Our target is a nucleoside transporter from Salmonella enterica, or possibly one domain of it: MKDGIYTVAFESSLQSVGEGIAVVSGGRVHGGDIAFTCQGRLTPPWLELEVCPYRNDIPSTLGIEGNYTLEMRYREEREGEYHFSGYVRGYPARRLDAHAVFLTPLLE

Our starting binder is an antibody Fv: VH: EVQLLESGGGLVQPGGSLRLSCAASGFTLNNDSTNWVRQAPGKGLEWVSSILGSGDNTYYADSVKGRFTISRDNSKNTLYLQMNSLRAEDTAVYYCAGESLETDEYVWGQGTTVTVSS VL: DIQMTQSPSSLSASVGDRVTITCRSSQRDIFFVNWYQQKPGKAPKLLIFVDDKRASGVPSRFRGSGSETDFTLTISGLQPEDSATYYCQQNRFKSSTFGGGTKVEIK

In silico complex, binder last:
């Protein structure tokens, strides 16, 4: 997955939908939206993603209080377009799909 | 005791309709894991339909799309399958299956038999 | 639609044998595979989910593995109670497809 800034659209098994931004740099992922931050490591074809909610007035995307880890598998669908599918560690019925689209390279 | 119980099966003529019910007892069905699966006599398993989330996000196998409608009533902890325009190839045992919200265990019903025959 | 081609369709083996059942998808896509056991006249039972995770109460002799398009269920040290039909299932929360099944008989 090339370094850059991505737009991300996601949908959970609990029917929460959202959009956010992710930054990929050196096999690391940093991102979030209006309700959470996320940070992770790419070990192709896997992403381990830590999700940290920071708003208590917005319902959890996956019905989990506090922080949780997603174990996600991914592939490139087209150049710069990625599909992710995963589950919450410890709660494999709690699923998330995401579609990431490359927007711009990183500075430098 | 944790149980899913299907009902509403029977003998029906081609072009007819049936409504299947699946009542959960001893647990709460997880909204994101509720399904109908069928098995024709002597054949393998075939996924039929799923309903996901608190909204009416419904999904169907191509073989039943436009003829079958999945729904649920959360106040009764019950899943439904409305089957219209039935065909001989719809003859099967129909199972409901879903996950317990409390334990995340995956539970299957015992099945209800639908026979479509002239 | 993703088709799941399961092989063999049947096998016969002795107690203590190692048996392997394969499931191959028609497309390279992102999904997770479940494995089910079904005994005659009974509903299916979940054995393996998310490719390689055993469901609660499932003996360690059942092992799932594989990735991309090729998935296997291995039974190491086959027992008499393992006589059943086994199904793989591709598991995406919006759609699902089962393999054709593998009947395992004990000699």
């Amino acid at each position: 997955m090339k370094d850059g800034i991505y737009t991300v659209a996601f949908e959970s098994s609990l029917q929460s939908v959202g959009e956010g931004i992710a930054v990929v740099s050196g096999g690391r992922v940093h991102g979030g939206d209006i309700a959470f931050t996320c940070q992770g490591r790419l070990t192709p074809p896997w992403l381990e993603l830590e999700v940290c909610p920071y708003r208590n007035d917005i319902p959890s995307t996956l019905g989990i209080e506090g922080n949780y880890t997603l174990e996600m598998r991914y592939r490139e669908e087209r150049e710069g377009e990625y599909h992710f599918s995963g589950y919450v560690r410890g709660y494999p019925a709690r699923r998330l799909d995401a579609h990431a689209v490359f927007l711009t390279p990183l500075l430098e | 005791e944790v149980q899913l119980l299907e009902s509403g099966g029977g003998l029906v003529q081609p072009g007819g309709s049936l409504r299947l019910s699946c009542a959960a007892s001893g647990f709460t069905l997880n909204n994101d894991s509720t399904n109908w699966v069928r098995q024709a006599p002597g054949k393998g398993l075939e996924w039929v339909s799923s309903i996901l989330g608190s909204g009416d996000n419904t999904y169907y196998a191509d073989s039943v799309k436009g003829r079958f409608t999945i729904s649920r009533d959360n106040s009764k902890n019950t899943l439904y399958l409305q089957m219209n325009s039935l065909r001989a190839e719809d003859t099967a045992v129909y199972y409901c299956a879903g996950e317990s919200l409390e334990t995340d265990e995956y539970v299957w019903g015992q099945g209800t038999t639908v026979t479509v025959s002239s | 639609d993703i088709q799941m081609t399961q092989s063999p369709s049947s096998l016969s083996a002795s107690v203590g044998d190692r048996v392997t059942i394969t499931c191959r998808s028609s497309q390279r896509d992102i999904f997770f595979v479940n494995w089910y056991q079904q005994k005659p006249g009974k509903a299916p039972k979940l054995l393996i989910f998310v490719d390689d995770k055993r469901a609660s109460g499932v003996p360690s002799r059942f092992r799932g593995s594989g990735s991309e398009t090729d998935f296997t269920l291995t039974i190491s040290g086959l027992q008499p109670e393992d006589s059943a039909t086994y199904y793989c299932q591709q598991n995406r929360f919006k759609s699902s497809t089962f393999g054709g099944g593998t009947k395992v008989e004990i000699k």

The site is a patch of strands and loops. VL faces target Arg73 to Arg75, His83 to Tyr87, Pro92, Arg95, Asp97 and Glu11, while VH reaches the loop around Gln15. Numbering is sequential along each chain, and residues without a VH or VL label belong to the target. All structures and binding effects here are computed, not measured, and may be mistaken.

## Step 1: VH 52 and VL 31

We change VH leucine 52 to isoleucine and VL phenylalanine 31 to aspartate, and predicted affinity is lower. Originally, VH Leu52 in CDR-H2 has no steady contact, and VL Phe31 in CDR-L1 hydrogen-bonds to Arg73 through its backbone. The variant cannot be placed reliably, leaving the cause open. We keep the starting sequence as the working design.

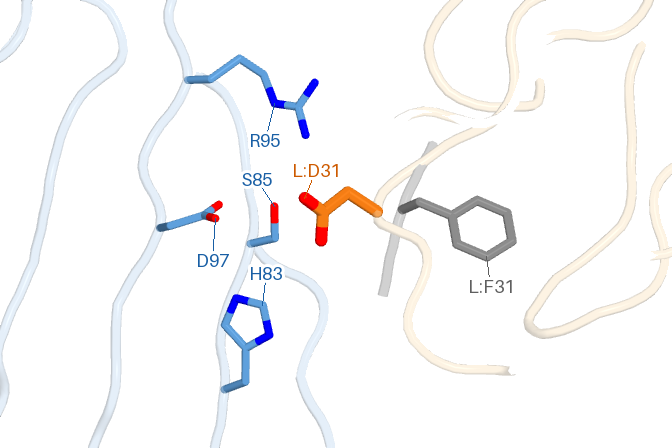
VL phenylalanine 31 to aspartate, overlaid on the earlier pose near His83, Ser85, Arg95 and Asp97, with the old side chain gray, the new orange and target residues blue. These views use one predicted model apiece and draw its polar contacts as dashes; the discussion ignores those that don't recur across predictions.

## Step 2: VH 32 and VL 51

Taking VH aspartate 32 to serine and VL aspartate 51 to threonine is expected to hurt badly. VH Asp32 only grazes Leu14, but VL Asp51 forms a salt bridge with Arg73, which neutral threonine cannot make. That is a plausible cause, though the variant's pose is too uncertain to check. Both aspartates stay.

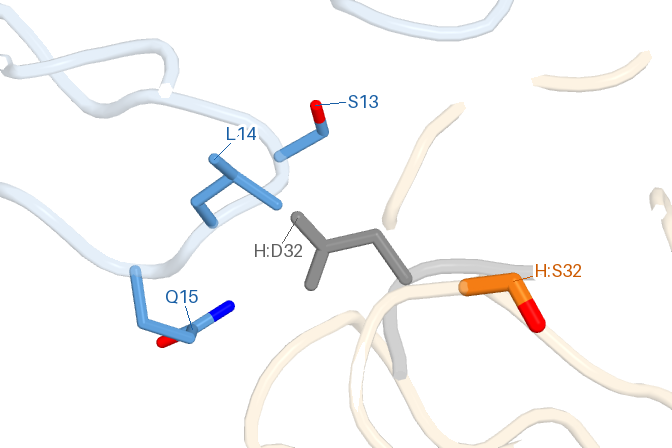
VH aspartate 32 to serine, overlaid on the earlier pose near Ser13, Leu14 and Gln15.

## Step 3: VH 54 and VH 57

With VH serine 54 to aspartate and VH asparagine 57 to serine, predicted affinity is higher. In CDR-H2, position 54 has no steady contact before or after. VH Asn57 hydrogen-bonds to Gln15 and rests against it, whereas the smaller serine only brushes Ser13 to Gln15. These contacts do not explain the gain. We carry both replacements forward.

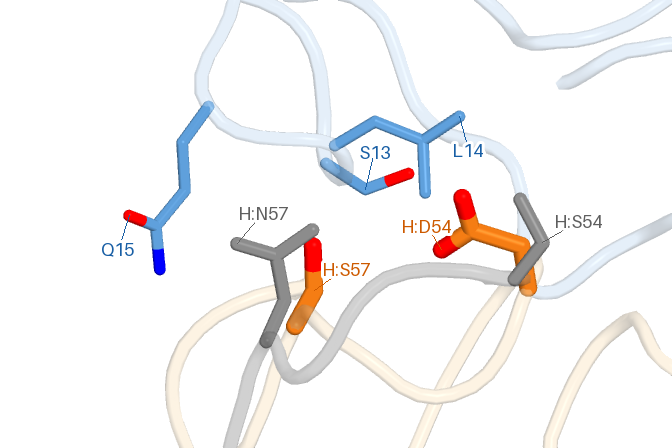
VH serine 54 to aspartate and asparagine 57 to serine near Ser13 to Gln15, with the old binder overlaid on the new pose.

## Step 4: VH 33 and VH 99

Next come VH serine 33 to lysine and VH glutamate 99 to leucine, which together are expected to help. The old residues merely skim Ala93 and Pro92, respectively. Now VH Lys33 lies against Ser13 with a backbone-to-backbone hydrogen bond, and VH Leu99 gives Ala93 a nonpolar partner.

The pose shifts: VH Asp32 bonds to Ser13 and VH Leu52 reaches Gln15 and Ser16, while VL Lys94 loses its salt bridge to Glu11. The closer VH fit probably outweighs that loss, and we keep both replacements.

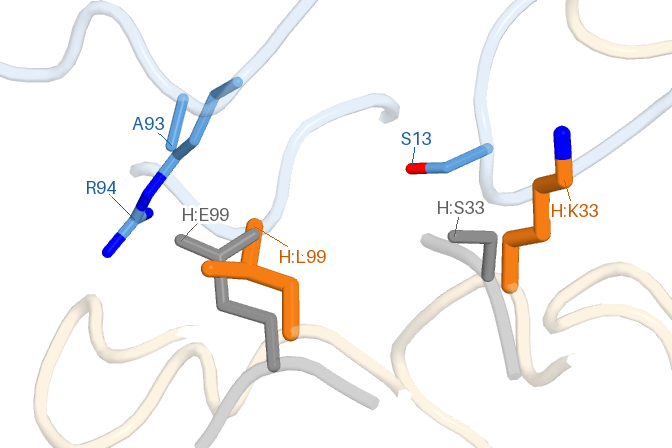
VH serine 33 to lysine and glutamate 99 to leucine near Ser13, Ala93 and Arg94, with the old binder overlaid on the new pose.

## Step 5: VH 52 and VL 93

Here we try VH leucine 52 to isoleucine with VL phenylalanine 93 to leucine. Predicted affinity is much lower. Isoleucine, which branches nearer the backbone, keeps Ser13 but loses Gln15 and Ser16, and three VH hydrogen bonds to Ser13 and Leu14 disappear. In CDR-L3, VL Phe93 spans Glu11 to Ser13 and Arg95 to Asp97; leucine misses Arg95. Either replacement could be responsible, and we take neither.

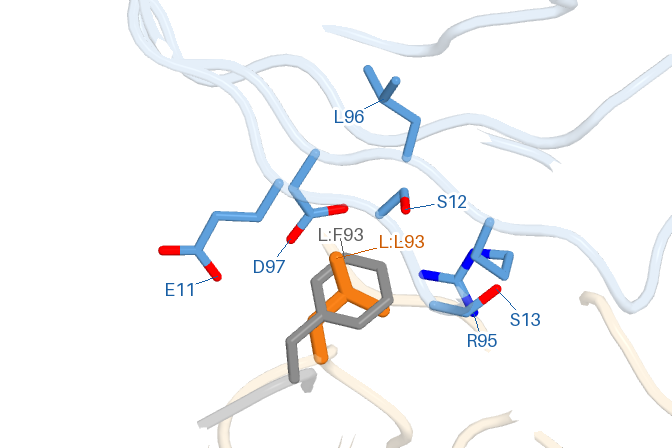
VL phenylalanine 93 to leucine beside Glu11 to Ser13 and Arg95 to Asp97.

## Step 6: VL 29 and VL 93

Pairing VL aspartate 29 to isoleucine with VL phenylalanine 93 to leucine is expected to hurt severely. Position 29 stays peripheral, grazing Arg75 either way, while VL Leu93 gives up Arg95 and Leu96. VL Ile30 gains contacts, but Arg94 loses both a hydrogen bond from the VH Leu101 backbone and a salt bridge with VH Asp104. That more distant loss may matter. The working design stands.

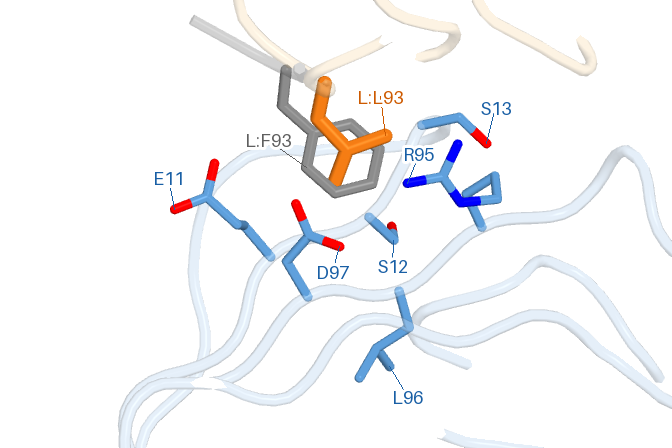
VL phenylalanine 93 to leucine, with Glu11 to Ser13 and Arg95 to Asp97.

## Step 7: VH 56 and VL 49

Now take VH aspartate 56 to glycine and VL phenylalanine 49 to leucine: predicted affinity is higher. Position 56 makes no steady contact in either form, and framework position 49 covers Pro92 and Ala93 with either hydrophobic side chain. VL Asn91 even loses a backbone hydrogen bond to Arg95. Glycine might ease the CDR-H2 turn, but the contacts offer no explanation. Both join the working design.

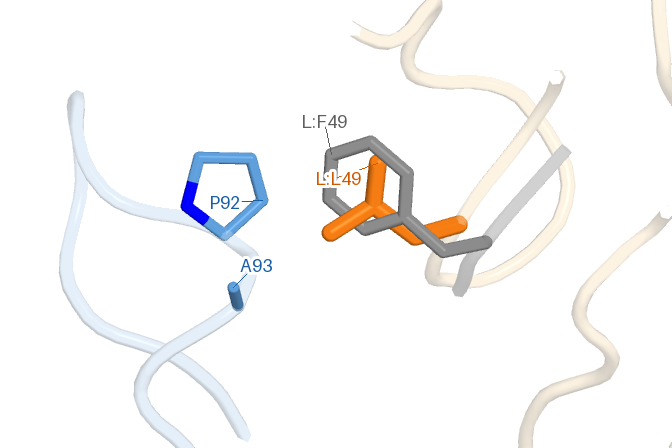
VL phenylalanine 49 to leucine beside Pro92 and Ala93.

## Step 8: VL 93 and VL 94

Combining VL phenylalanine 93 to leucine with VL lysine 94 to arginine leaves predicted affinity about level. Leucine again loses Arg95 and Leu96, but arginine turns a glancing contact with Glu11 into a salt bridge, and VH Tyr59 also bonds to Glu11. Perhaps these gains compensate, or perhaps leucine costs little and its partners drove the earlier drops. We adopt neither.

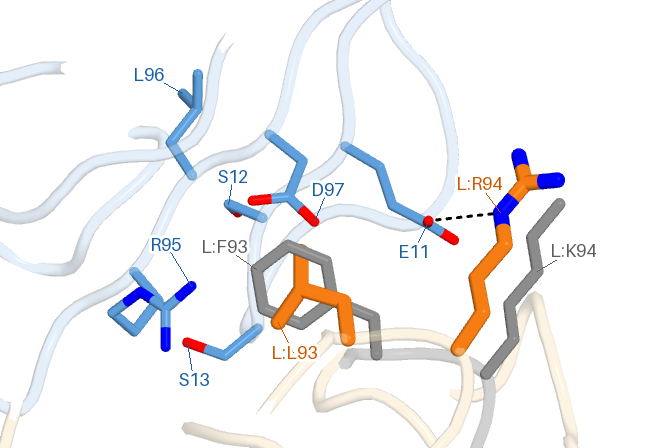
VL phenylalanine 93 to leucine and lysine 94 to arginine near Glu11 to Ser13 and Arg95 to Asp97.

## Step 9: VH 101 and VL 31

Changing VH leucine 101 to glutamate and VL phenylalanine 31 to leucine is expected to hurt. In CDR-H3, VH Leu101 lies along Arg94 and bonds to it through the backbone; glutamate, despite its complementary charge, hardly reaches it. VL Phe31 by now covers Arg73 to Arg75, His83 and Ser85, whereas leucine offers only a backbone bond to Arg73. Lost packing is the likely cost, and we drop the pair.

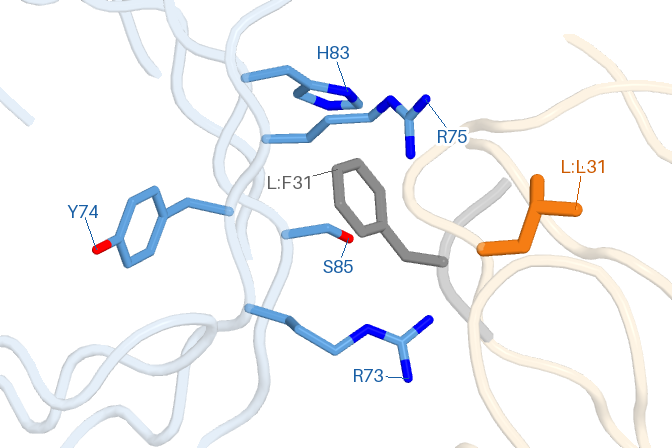
VL phenylalanine 31 to leucine near Arg73 to Arg75, His83 and Ser85.

## Step 10: VH 33 and VL 31

For VH lysine 33 to leucine with VL phenylalanine 31 to aspartate, predicted affinity is lower. VL Asp31 trades broad ring packing for hydrogen bonds to Arg73, His83 and Ser85 and a salt bridge with Arg95, but sits near negative Asp97. VH Leu33 keeps the backbone bond to Ser13 without the packing, and three neighboring bonds to Ser13 and Leu14 vanish. The new polar contacts apparently cannot cover these costs, so we keep neither.

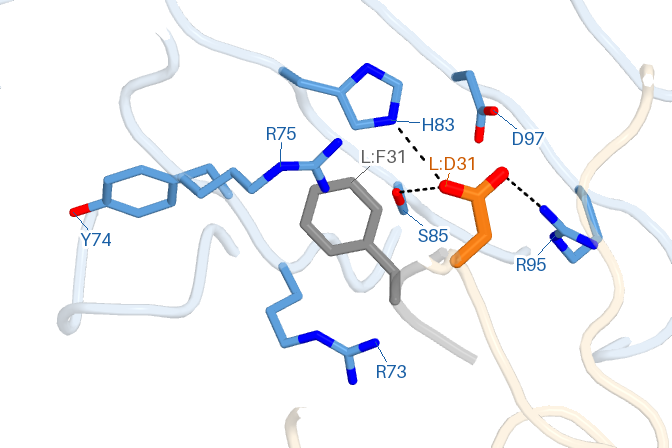
VL phenylalanine 31 to aspartate among Arg73 to Arg75, His83, Ser85, Arg95 and Asp97.

## Step 11: VH 33 and VH 52

We turn to VH lysine 33 to glutamine and VH leucine 52 to lysine, a pair that is expected to help. Glutamine preserves both the bond and the packing at Ser13. VH Lys52 retains leucine's contacts with Ser13 and Ser16, adding a salt bridge to Glu11 and a hydrogen bond to the Ser12 backbone. VH Gly53 and VH Ser57 gain bonds to Leu14 and Ser16, respectively. Lysine's long stem and charged tip seem well suited here, although its effect is not isolated. Both go forward.

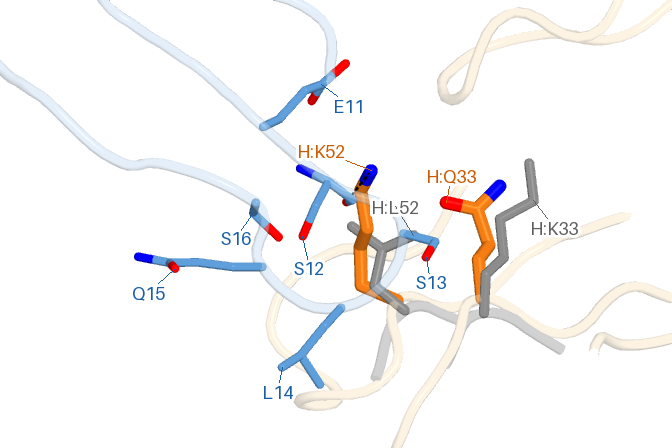
VH lysine 33 to glutamine and leucine 52 to lysine along Glu11 to Ser16.

## Step 12: VH 52 and VL 49

After VH lysine 52 to threonine and VL leucine 49 to phenylalanine, predicted affinity is far lower. Short, neutral threonine touches only Ser13, and VL Phe49 keeps Pro92 but loses Ala93. Two VH backbone bonds to Ser13 and Leu14 go, as does the salt bridge to Arg94. VL Lys94 picks up Glu11, seemingly an inadequate substitute. We discard both replacements.

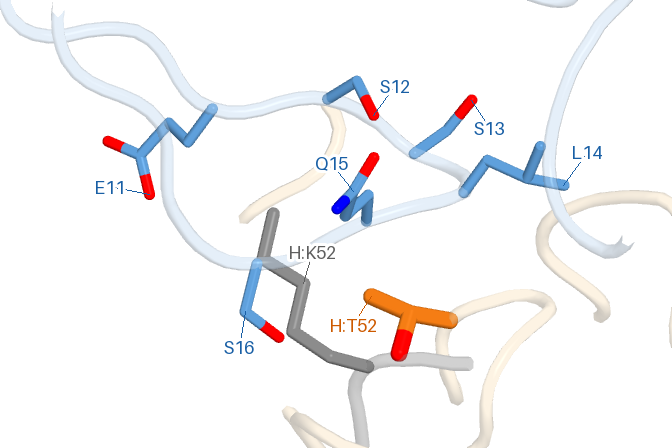
VH lysine 52 to threonine beside Glu11 to Ser16.

## Step 13: VH 30 and VL 91

VH asparagine 30 to lysine with VL asparagine 91 to glutamine is expected to make little difference. Position 30 just brushes Leu14 either way. Glutamine loses asparagine's packing and backbone bond at Arg95, but VL Phe32 gains contact with that arginine, possibly compensating. The working design is unchanged.

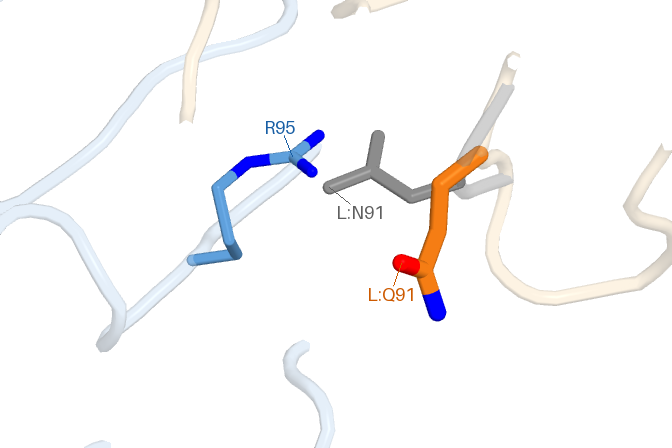
VL asparagine 91 to glutamine beside Arg95.

## Step 14: VH 52 and VL 32

Consider VH lysine 52 to phenylalanine with VL phenylalanine 32 to isoleucine, which is expected to hurt greatly. VH Phe52 meets only Gln15, forfeiting the Glu11 salt bridge, and three CDR-H2 backbone bonds to Ser13 and Leu14 are lost. VL Phe32 covers Trp46, Arg73 and Ser85 to Tyr87; the smaller isoleucine reaches just Ser85 and Arg95. Both losses plausibly contribute, and we keep neither replacement.

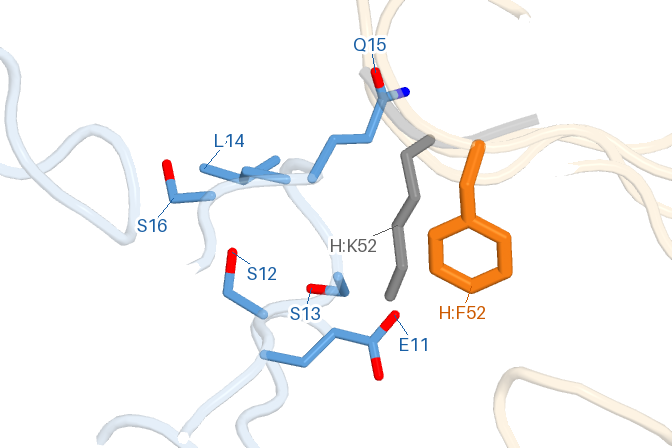
VH lysine 52 to phenylalanine beside Glu11 to Ser16.

## Step 15: VL 93 and VL 94

With VL phenylalanine 93 to arginine and VL lysine 94 to asparagine, predicted affinity is lower. The ring packs against Glu11 to Ser13, Arg95 and Asp97, whereas arginine only skims the two acids. Position 94 goes from no steady contact to grazing Glu11. Losing the ring probably outweighs a new salt bridge between VL Arg92 and Glu77, and we set the pair aside.

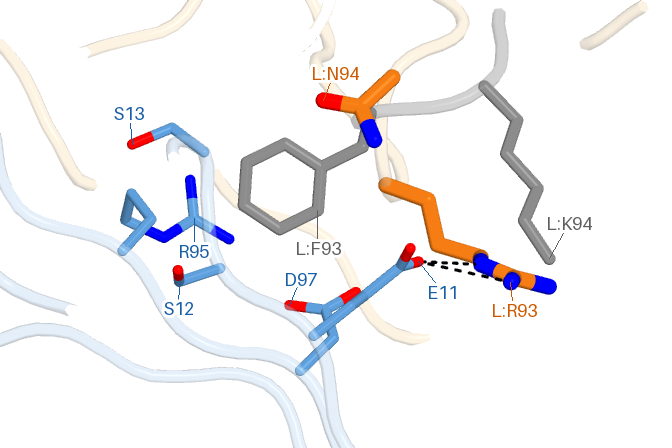
VL phenylalanine 93 to arginine and lysine 94 to asparagine near Glu11 to Ser13, Arg95 and Asp97.

## What the target wants

The best design overall comes from step 11, with a confidently modelled interface and predicted affinity far higher than at the start: VH: EVQLLESGGGLVQPGGSLRLSCAASGFTLNNDQTNWVRQAPGKGLEWVSSIKGDGGSTYYADSVKGRFTISRDNSKNTLYLQMNSLRAEDTAVYYCAGLSLETDEYVWGQGTTVTVSS VL: DIQMTQSPSSLSASVGDRVTITCRSSQRDIFFVNWYQQKPGKAPKLLILVDDKRASGVPSRFRGSGSETDFTLTISGLQPEDSATYYCQQNRFKSSTFGGGTKVEIK

It carries VH Gln33, Lys52, Asp54, Gly56, Ser57 and Leu99, plus VL Leu49.

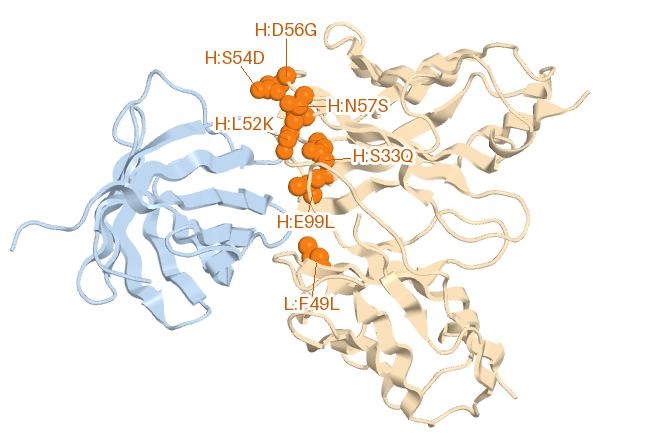
The final complex, with the target pale blue, the binder pale orange and side chains that differ from the start as orange spheres.

Because replacements came in pairs, each preference is an inference. Along Glu11 to Ser16, the predictions favor backbone hydrogen bonds from VH 33, 53 and 54, a long polar side chain at VH 33, and lysine at VH 52 reaching Glu11. Around Pro92 to Arg94, they favor leucines at VL 49, VH 99 and VH 101, with VH Asp104 supplying the opposite charge. Across the strands, they favor aromatic rings at VL 31, 32 and 93, though leucine at VL 93 is tolerated alongside VL Arg94. VL Asp51, the original partner of Arg73, is probably worth keeping.

The predictions argue against isoleucine, threonine or phenylalanine at VH 52, and against trading broad packing for a charge simply because an opposite charge lies nearby.